# Minibinder substitutions against Vibrio nitrogen regulation protein NR(II)

The starting design was a 90-residue minibinder, with two helices and an arginine-rich tail, modelled against nitrogen regulation protein NR(II) from Vibrio, or possibly one domain of it.

Target sequence: AILNNMVTATLILDDGLAIRYANPAAELLFSQSAKRIVEQSLSQLIQHASFDLALLTQPLQSGQSITDSDVTFVVDGRPLMLEVTVSPITWQRQLMLLVEMRKIDQQRRLTQELNQHAQQQAAKLLVRGLAHEIKNPLGGLRGAAQLLEKMLPDPSLTEYTHIIIEQADRLRALVDRLLGPQKPGKKTQ

Starting design: DERERRRIEERAEEDEEEVEEIKRVVKKGERRIDERLGSGKDGGEEIARVMRIILRLLNRLIRLVEEFLEIVKRKDRRRRRRRFRRRRRQ

The predicted pose of the binder on its target:
């Protein structure tokens, strides 16, 4: 009952990807009656997809939904640009797949891609800035410990300055590893 | 890919373990410095003071690294949203 009132085009597939139900929004999306849709195999209905349609079965094993907002299906020679969500459901006492599809326009897709790219660039700059804020005082601390080591009246006290220097070097190495390889050539501590 | 995900998770665990080991070594060093220089006969008071200042700064930096690790872990979770693997583009 709820499926018939949804704006989102919906199919129900069994574990072999046979189409068992199509709602009215799916009839509009595919420009075919629900009767015709359920009589076809998935590969007959969708002549080409931007991913292997066998991957639709992944939620049957994981128990988790998958959403992809960058999907293309070719239906009757027409490309459809879609957001697709696949969820596991129980239908007639059988584990099945609920496939929800929503048209997206090209302008909204480009805006989402630009926003994601901008967020990734900002995150990279933040991580690098934080790393430098940590490494700069580590260098100063290491230098202070080295200077102290030269001034120690008892050589056995170098054990303690060595601990400080060694742990500072380990922290610096850890921070460098968190940045990952970004430039050609490797950096050493 | 499951293999790549395991490698990322293993690296994160290794980084957390490294920080915890660093904390243990520093704390142990702090106790040994206090024992050695707190009972020292001569000249140790100024050295102990300078060492304590350096160790306080190191402990602050360790805490900042812990927060840095948490930021990186949150980004890794957001990047791991499930998607269908695309066919190769031509």
């Amino acid at each position: 009952a709820i499926l018939n009132n949804m704006v989102t085009a919906t199919l129900i597939l069994d574990d072999g990807l046979a189409i068992r139900y199509a709602n009215p929004a799916a009839e509009l999306l595919f420009s075919q009656s629900a009767k015709r849709i359920v009589e076809q195999s998935l590969s007959q209905l969708i002549q080409h997809a931007s991913f292997d349609l066998a991957l639709l079965t992944q939620p049957l094993q994981s128990g988790q939904s998958i959403t992809d907002s960058d999907v293309t299906f070719v239906v009757d020679g027409r490309p459809l640009m879609l957001e697709v969500t696949v969820s596991p459901i129980t239908w007639q006492r059988q584990l099945m797949l609920l496939v929800e599809m929503r048209k997206i326009d090209q302008q909204r897709r480009l805006t989402q891609e630009l926003n994601q790219h901008a967020q990734q660039q900002a995150a990279k700059l933040l991580v690098r800035g934080l790393a430098h804020e940590i490494k700069n005082p580590l260098g100063g601390l290491r230098g202070a410990a080295q200077l102290l080591e030269k001034m120690l009246p008892d050589p056995s006290l170098t054990e303690y300055t060595h601990i400080i220097i060694e742990q500072a070097d380990r922290l610096r190495a850890l921070v460098d590893r968190l940045l990952g390889p970004q430039k050609p050539g490797k950096k050493t501590q | 890919d499951e293999r790549e995900r395991r490698r990322i998770e293993e690296r994160a665990e290794e980084d957390e373990e490294e920080v915890e080991e660093i904390k243990r070594v520093v704390k142990k060093g702090e106790r040994r410095i206090d024992e050695r220089l707190g009972s020292g006969k001569d000249g140790g008071e100024e050295i102990a003071r300078v060492m304590r200042i350096i160790l306080r700064l190191l402990n602050r930096l360790i805490r900042l690294v812990e927060e840095f690790l948490e930021i990186v872990k949150r980004k890794d979770r957001r990047r791991r949203r499930r998607r269908f693997r695309r066919r190769r583009r031509q």

Binder helix 1 lay along the target's stretch from D154 to R177, with salt bridges from binder D15, E18, R32 and R36 flanking a mostly nonpolar middle. Helix 2 set a long hydrophobic face against target helical residues from A123 to L178. The tail reached a separate, strand-containing patch, where binder F84 nestled among target F51, L55, L56, I66, D68 and V86.

All structures were computed, and every effect came from comparing predicted interfaces rather than from measurement. Each round tested a substitution against the parent sequence, meaning the best design up to that point.

Round 1. V65I, in binder helix 2, was expected to reduce affinity. The valine rested against target I134 and L171, and isoleucine kept both while also reaching V175. Small gains elsewhere came with the loss of several tail contacts. The extra methyl group may have been awkward in an already snug site, although the contacts did not establish this. V65 stayed.

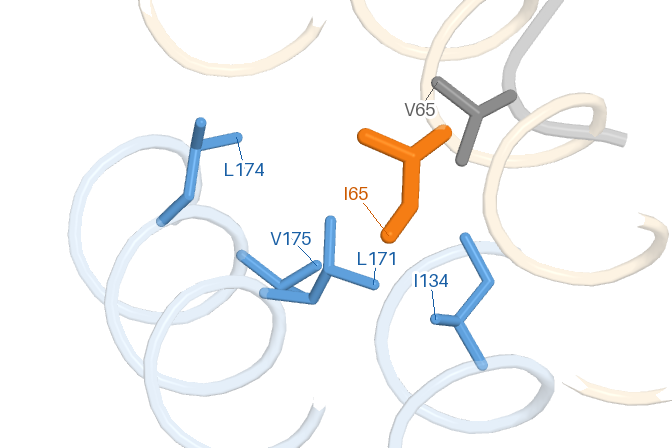
V65I beside target I134, L171, L174 and V175, with the old side chain gray, the new one orange and target residues blue. In every panel, a dashed line is a polar contact in that particular model; a bond that most other predictions lack is treated as absent in the text.

Round 2. L55N, also in helix 2, was predicted to diminish binding. The binder's leucine had leaned on target I164, whereas the asparagine variant could not be placed reliably. An amide is similar in size to leucine's side chain but needs hydrogen-bond partners, which an isoleucine side chain cannot supply. That mismatch was the likely cost.

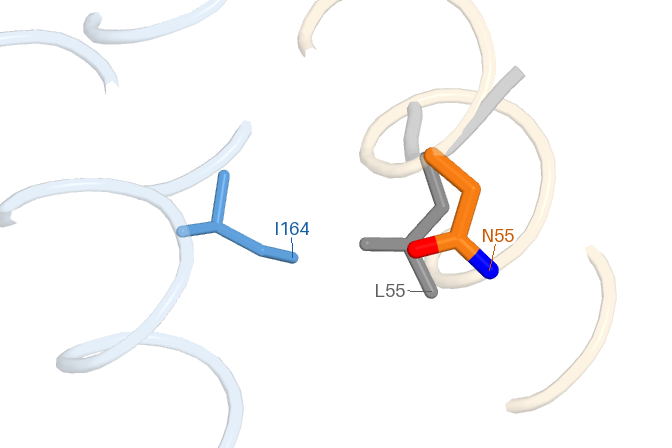
L55N near target I164, with the variant overlaid on the parent's pose.

Round 3. With I22T in helix 1, affinity was expected to fall. Isoleucine had covered target Q167, R170 and L171. Threonine still met Q167 and L171 and formed a hydrogen bond to Q167, but it let go of R170, while binder E18 lost target L174. Neither the new bond nor a new salt bridge from E18 to target R177 appeared to repay the lost nonpolar surface.

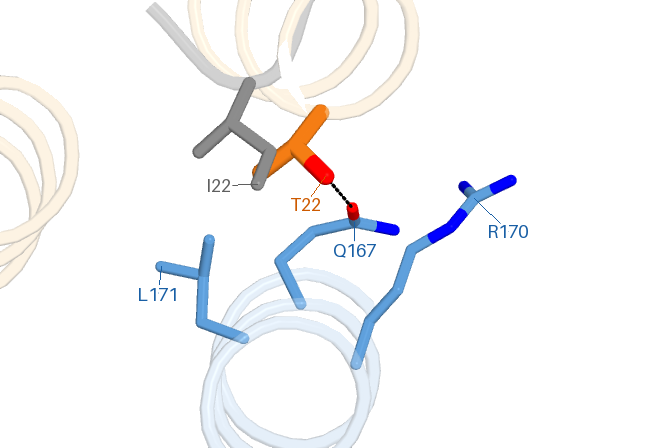
I22T with target Q167, R170 and L171.

Round 4. E18S, one turn earlier in helix 1, was predicted to weaken binding. The glutamate had paired with target R170 and rested against L174. No dependable pose emerged for the variant. Serine, being short and neutral, could probably replace neither the charge nor the reach of glutamate.

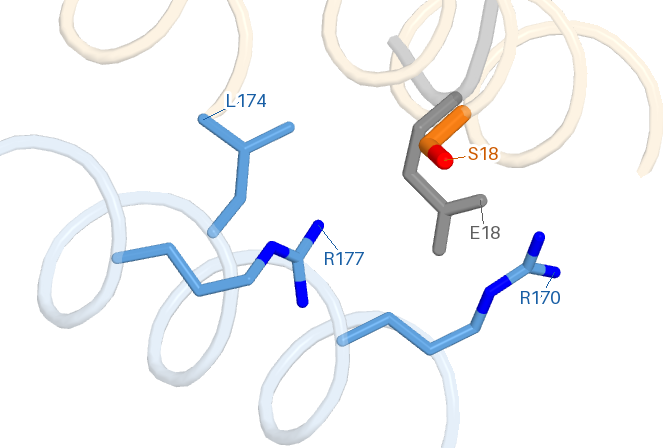
E18S overlaid on the parent's pose, near target R170, L174 and R177.

Round 5. R36V, toward the end of helix 1, was expected to reduce affinity sharply. The arginine had formed a salt bridge with target D154 and a hydrogen bond with S156, while lying against L157 and Y160. With valine, the binder's placement became uncertain. A short, branched hydrocarbon offers neither polar interaction, and it is also less comfortable in a helix.

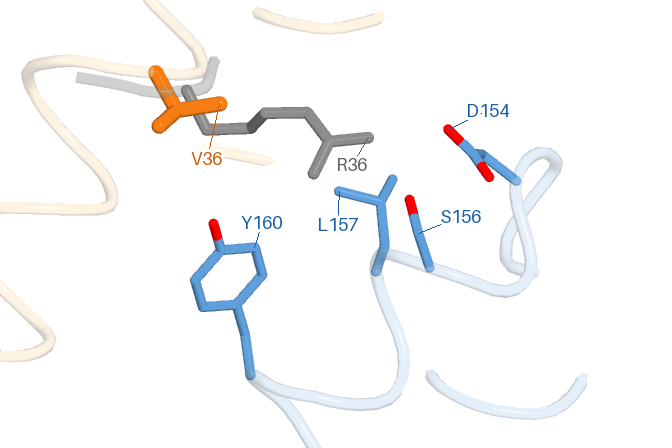
R36V overlaid on the parent's pose, with target D154, S156, L157 and Y160.

Round 6. R36L was also predicted to diminish binding, though less severely than valine, and the pose was again unreliable. Leucine is longer and better suited to a helix, which might explain the milder penalty. It still could not pair with target D154 or S156, suggesting that nonpolar bulk reproduced only part of arginine's role.

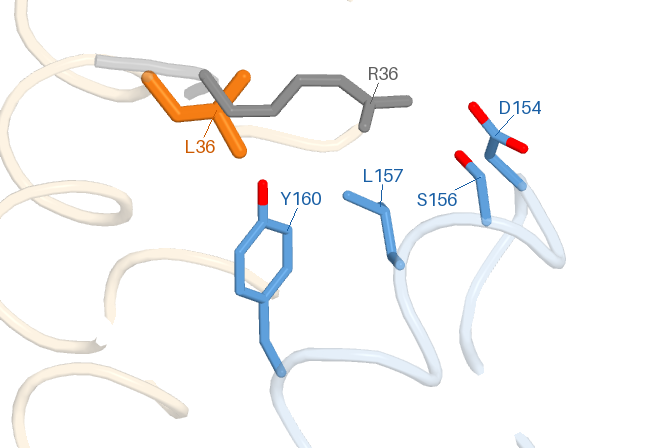
R36L near target D154, S156, L157 and Y160, superimposed on the parent's pose.

Round 7. E21H, in helix 1, left predicted affinity about the same. Glutamate and histidine each only grazed target R170, and binder F68 lost its contact with target I134 to no evident effect. Unlike E18, this acid seemed too peripheral for its charge to matter. The parent sequence was kept.

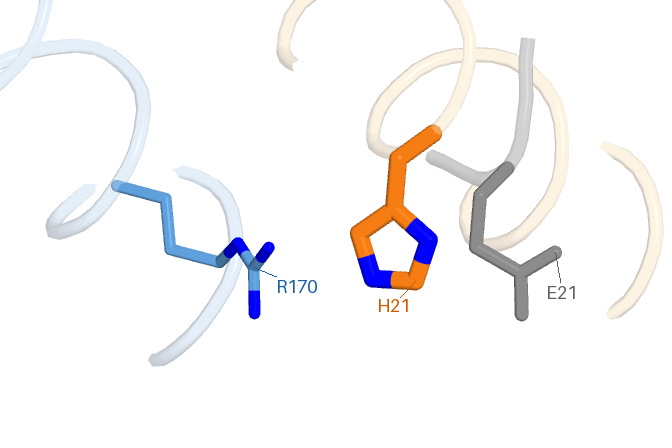
E21H beside target R170.

Round 8. For D15Y, in helix 1, a large reduction in affinity was expected. The aspartate had formed a salt bridge with target R177, and the tyrosine variant had no trustworthy placement. Losing the charge pair was one plausible cause and crowding by the aromatic ring another, but this substitution could not separate them.

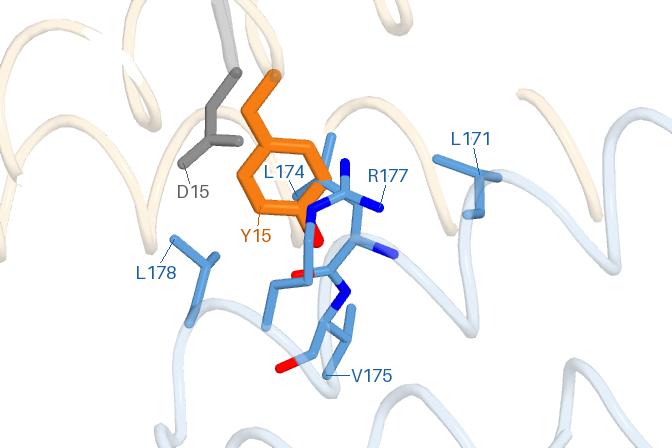
D15Y overlaid on the parent's pose, among target L171, L174, V175, R177 and L178.

Round 9. R36S was predicted to diminish binding. Serine made a hydrogen bond to target Y160, but arginine's links to D154, S156 and L157 were gone. Valine, leucine and serine had now all fallen short, consistent with a site that favored length and positive charge together. R36 remained in the parent sequence.

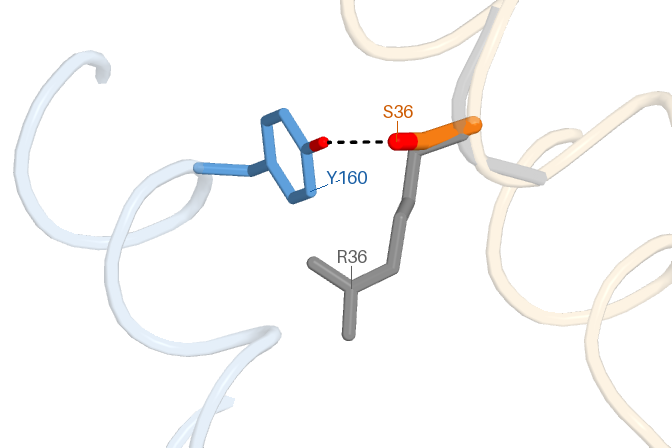
R36S and target Y160, with the parent binder overlaid on the new pose.

Round 10. M51S, in helix 2, was expected to reduce affinity. Methionine had spanned target L148 and Y160, while serine retained only Y160. Binder I47 picked up L148, but binder R36 lost its contacts with target D154, S156 and L157. The methionine may therefore have both filled hydrophobic space and helped seat the neighboring helix.

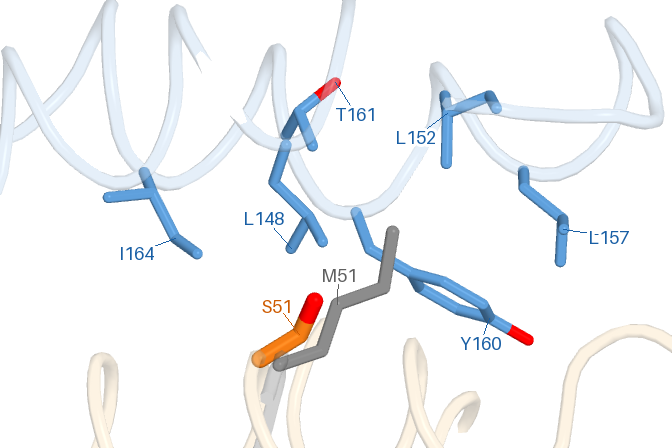
M51S amid target L148, L152, L157, Y160, T161 and I164.

Round 11. R86A, in the binder's tail, made no appreciable difference to predicted binding and was not adopted. The arginine had engaged both the side chain and the backbone of target D70, whereas alanine held no lasting contact. Binder R83 also lost its salt bridge to target D68. These charge pairs, probably exposed and mobile, seemed to contribute little compared with those along helix 1.

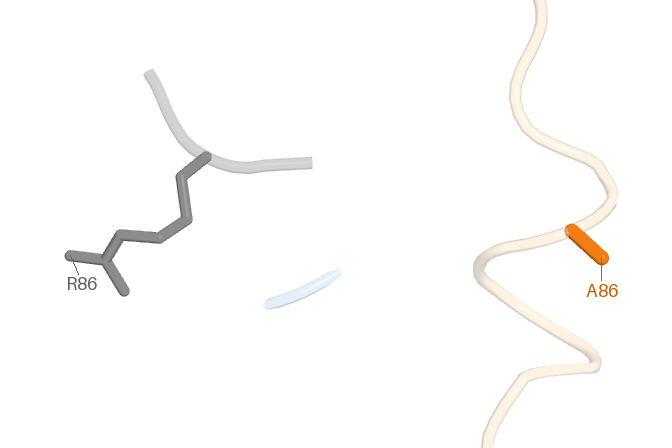
R86A with the parent binder overlaid on the new pose and no target residue near enough to show.

Round 12. V65N was predicted to diminish binding greatly, and the variant's position on the target was uncertain. The substitution put a polar amide where valine had met target I134 and L171, probably leaving it without hydrogen-bond partners. Taken with round 1, this suggested a site sensitive to size and even more so to polarity.

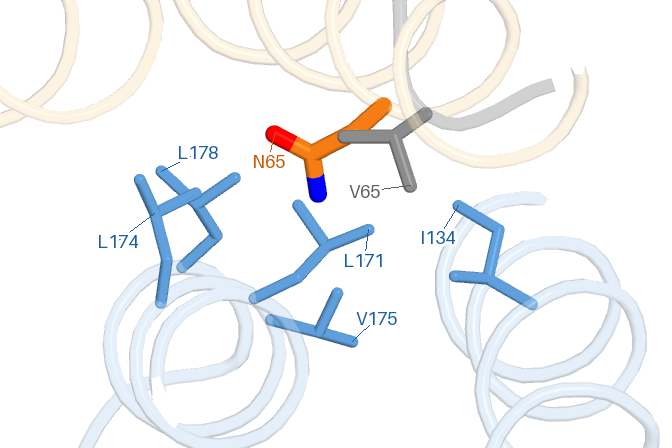
V65N with target I134, L171, L174, V175 and L178.

Round 13. Expected affinity was essentially unchanged by R82H, in the tail. Arginine had hydrogen-bonded to target Q64 and lain against Q64 and I66, while histidine merely brushed T67. As with R86, the lost contacts appeared dispensable, and the parent sequence stood.

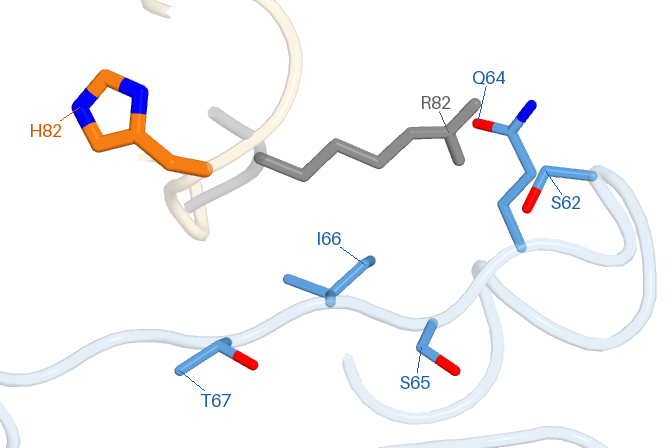
R82H near target S62, Q64, S65, I66 and T67.

Round 14. G44N, early in helix 2, was expected to enhance affinity. Neither residue made a persistent contact with the target, and the only contact change was the loss of the hydrogen bond from binder R82 to target Q64, so the interface did not explain the gain. Replacing a flexible glycine may have steadied the start of the helix. The variant became the parent sequence.

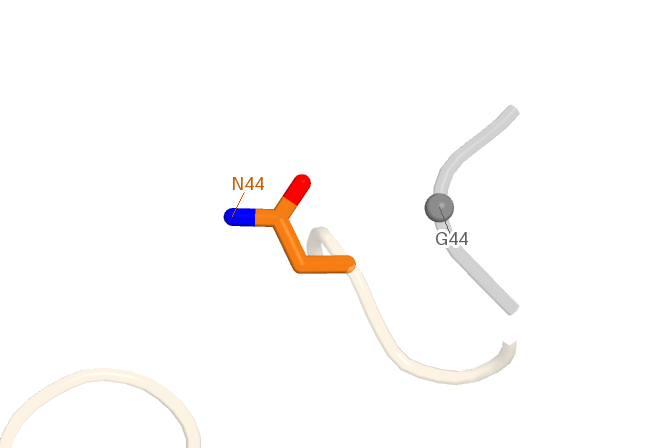
G44N, with no target residue within drawing range.

Round 15. I62D, in helix 2 of the new parent, was predicted to diminish binding severely. Isoleucine had sat against target L171, and the aspartate variant could not be positioned with confidence. Burying a carboxylate beside a leucine means stripping away its water without offering a countercharge, which probably accounted for the drop. I62 was retained.

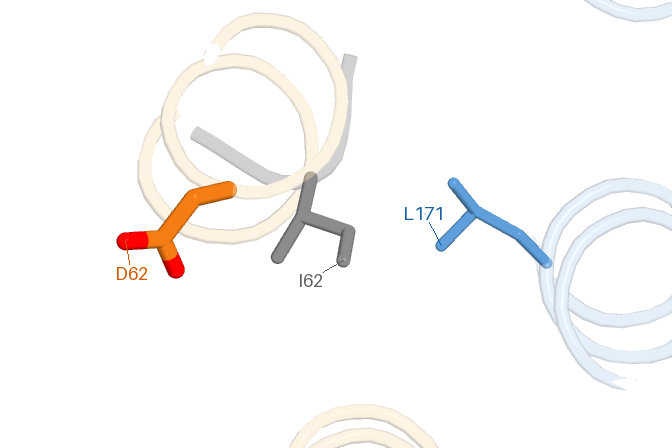
D62, from the I62D substitution, near target L171 and overlaid on the parent's pose.

Round 16. R86A, now tested alongside N44, again had no clear effect on predicted affinity. In this parent the arginine only skimmed target S50 rather than pairing with D70, and alanine lightly touched S50 and F51. The shift in partners supported the idea of a loosely held tail residue. The substitution was not carried forward.

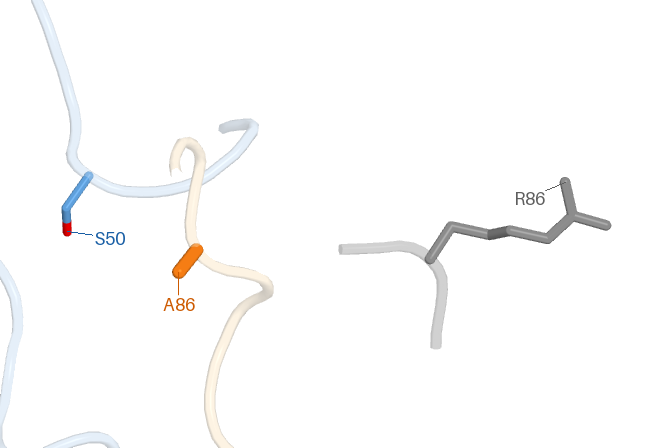
R86A near target S50, with the parent binder superimposed on the new pose.

Round 17. R78A, at the end of helix 2, was predicted to boost binding. Neither arginine nor alanine had a stable target contact, so any explanation was indirect. Alanine favors helices, and removing a charge from this crowded basic stretch may have eased repulsion within the binder. A78 joined N44 in the parent sequence.

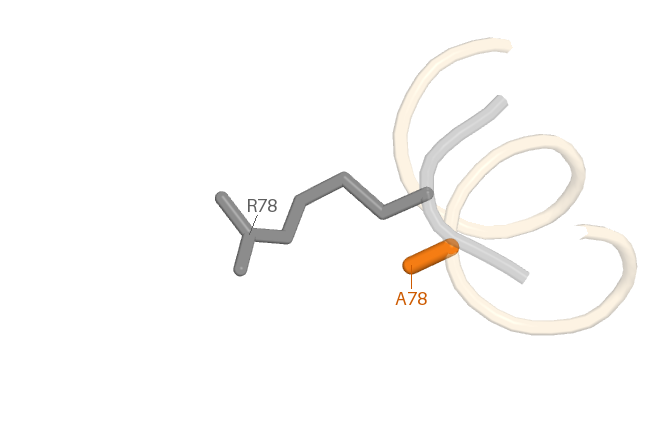
R78A, with no target residue close enough to appear.

Round 18. F68M, in helix 2, was expected to enhance affinity and was adopted. Phenylalanine had contacted target V127, L130, A131, I134 and L178. Methionine gave up I134, kept the others and added V175 and L179. Binder V19 and V65 also gained target L174 as E18 lost it, and binder I71 reached target A123. A flexible chain may have fitted this aliphatic pocket more closely than a rigid ring, letting the surrounding residues settle.

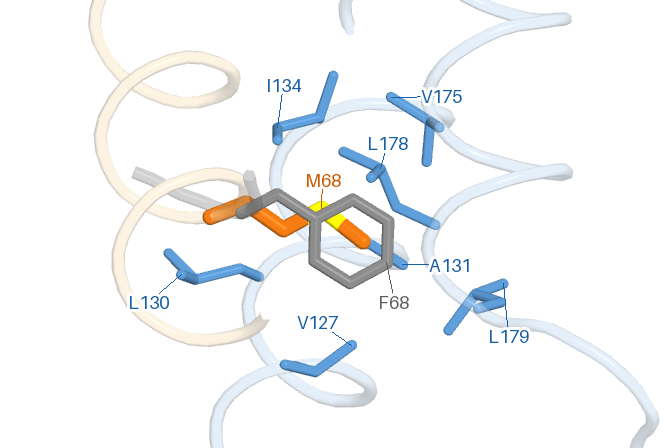
F68M among target V127, L130, A131, I134, V175, L178 and L179, with the parent binder overlaid on the new pose.

The best design overall carried G44N+R78A+F68M. It was predicted to bind far better than the starting design, and its interface was modelled with confidence.

Final design: DERERRRIEERAEEDEEEVEEIKRVVKKGERRIDERLGSGKDGNEEIARVMRIILRLLNRLIRLVEEMLEIVKRKDRARRRRRFRRRRRQ

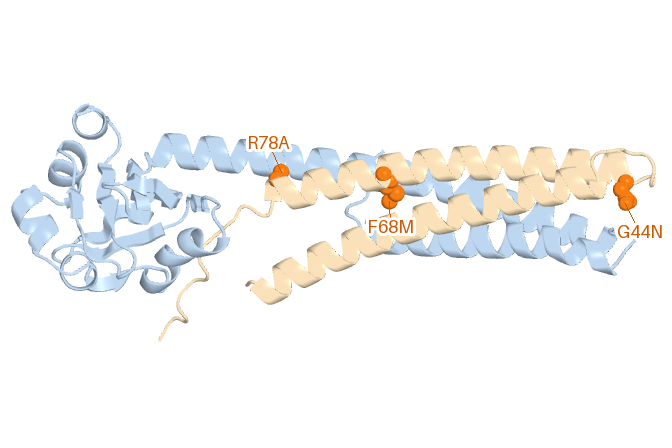
The final complex, with the target pale blue, the binder pale orange and the side chains that differ from the start as orange spheres.

For this target, the predictions favored a continuous hydrophobic face on binder helix 2: M51 against target L148 and Y160, L55 against I164, I62 against L171, and V65 against I134 and L171. Small or polar replacements at these positions all lowered predicted affinity, as did the threonine replacing I22 on helix 1. Fit also mattered, with valine preferred to isoleucine at 65 and methionine to phenylalanine at 68.

Along helix 1, the predictions favored charges that complemented the target: binder D15 opposite target R177, E18 opposite R170, and the long R36 reaching D154 and S156 across L157 and Y160. Binder E21, R82 and R86 tolerated the substitutions tried, while tail residues F84 and R87 made extensive contacts but went untested. Away from the interface, asparagine at 44 and alanine at 78 were favored, possibly for the binder's own stability. The changes to avoid were those that put polar or charged groups into the hydrophobic face, and those that traded the paired charges at 15, 18 and 36 for neutral side chains.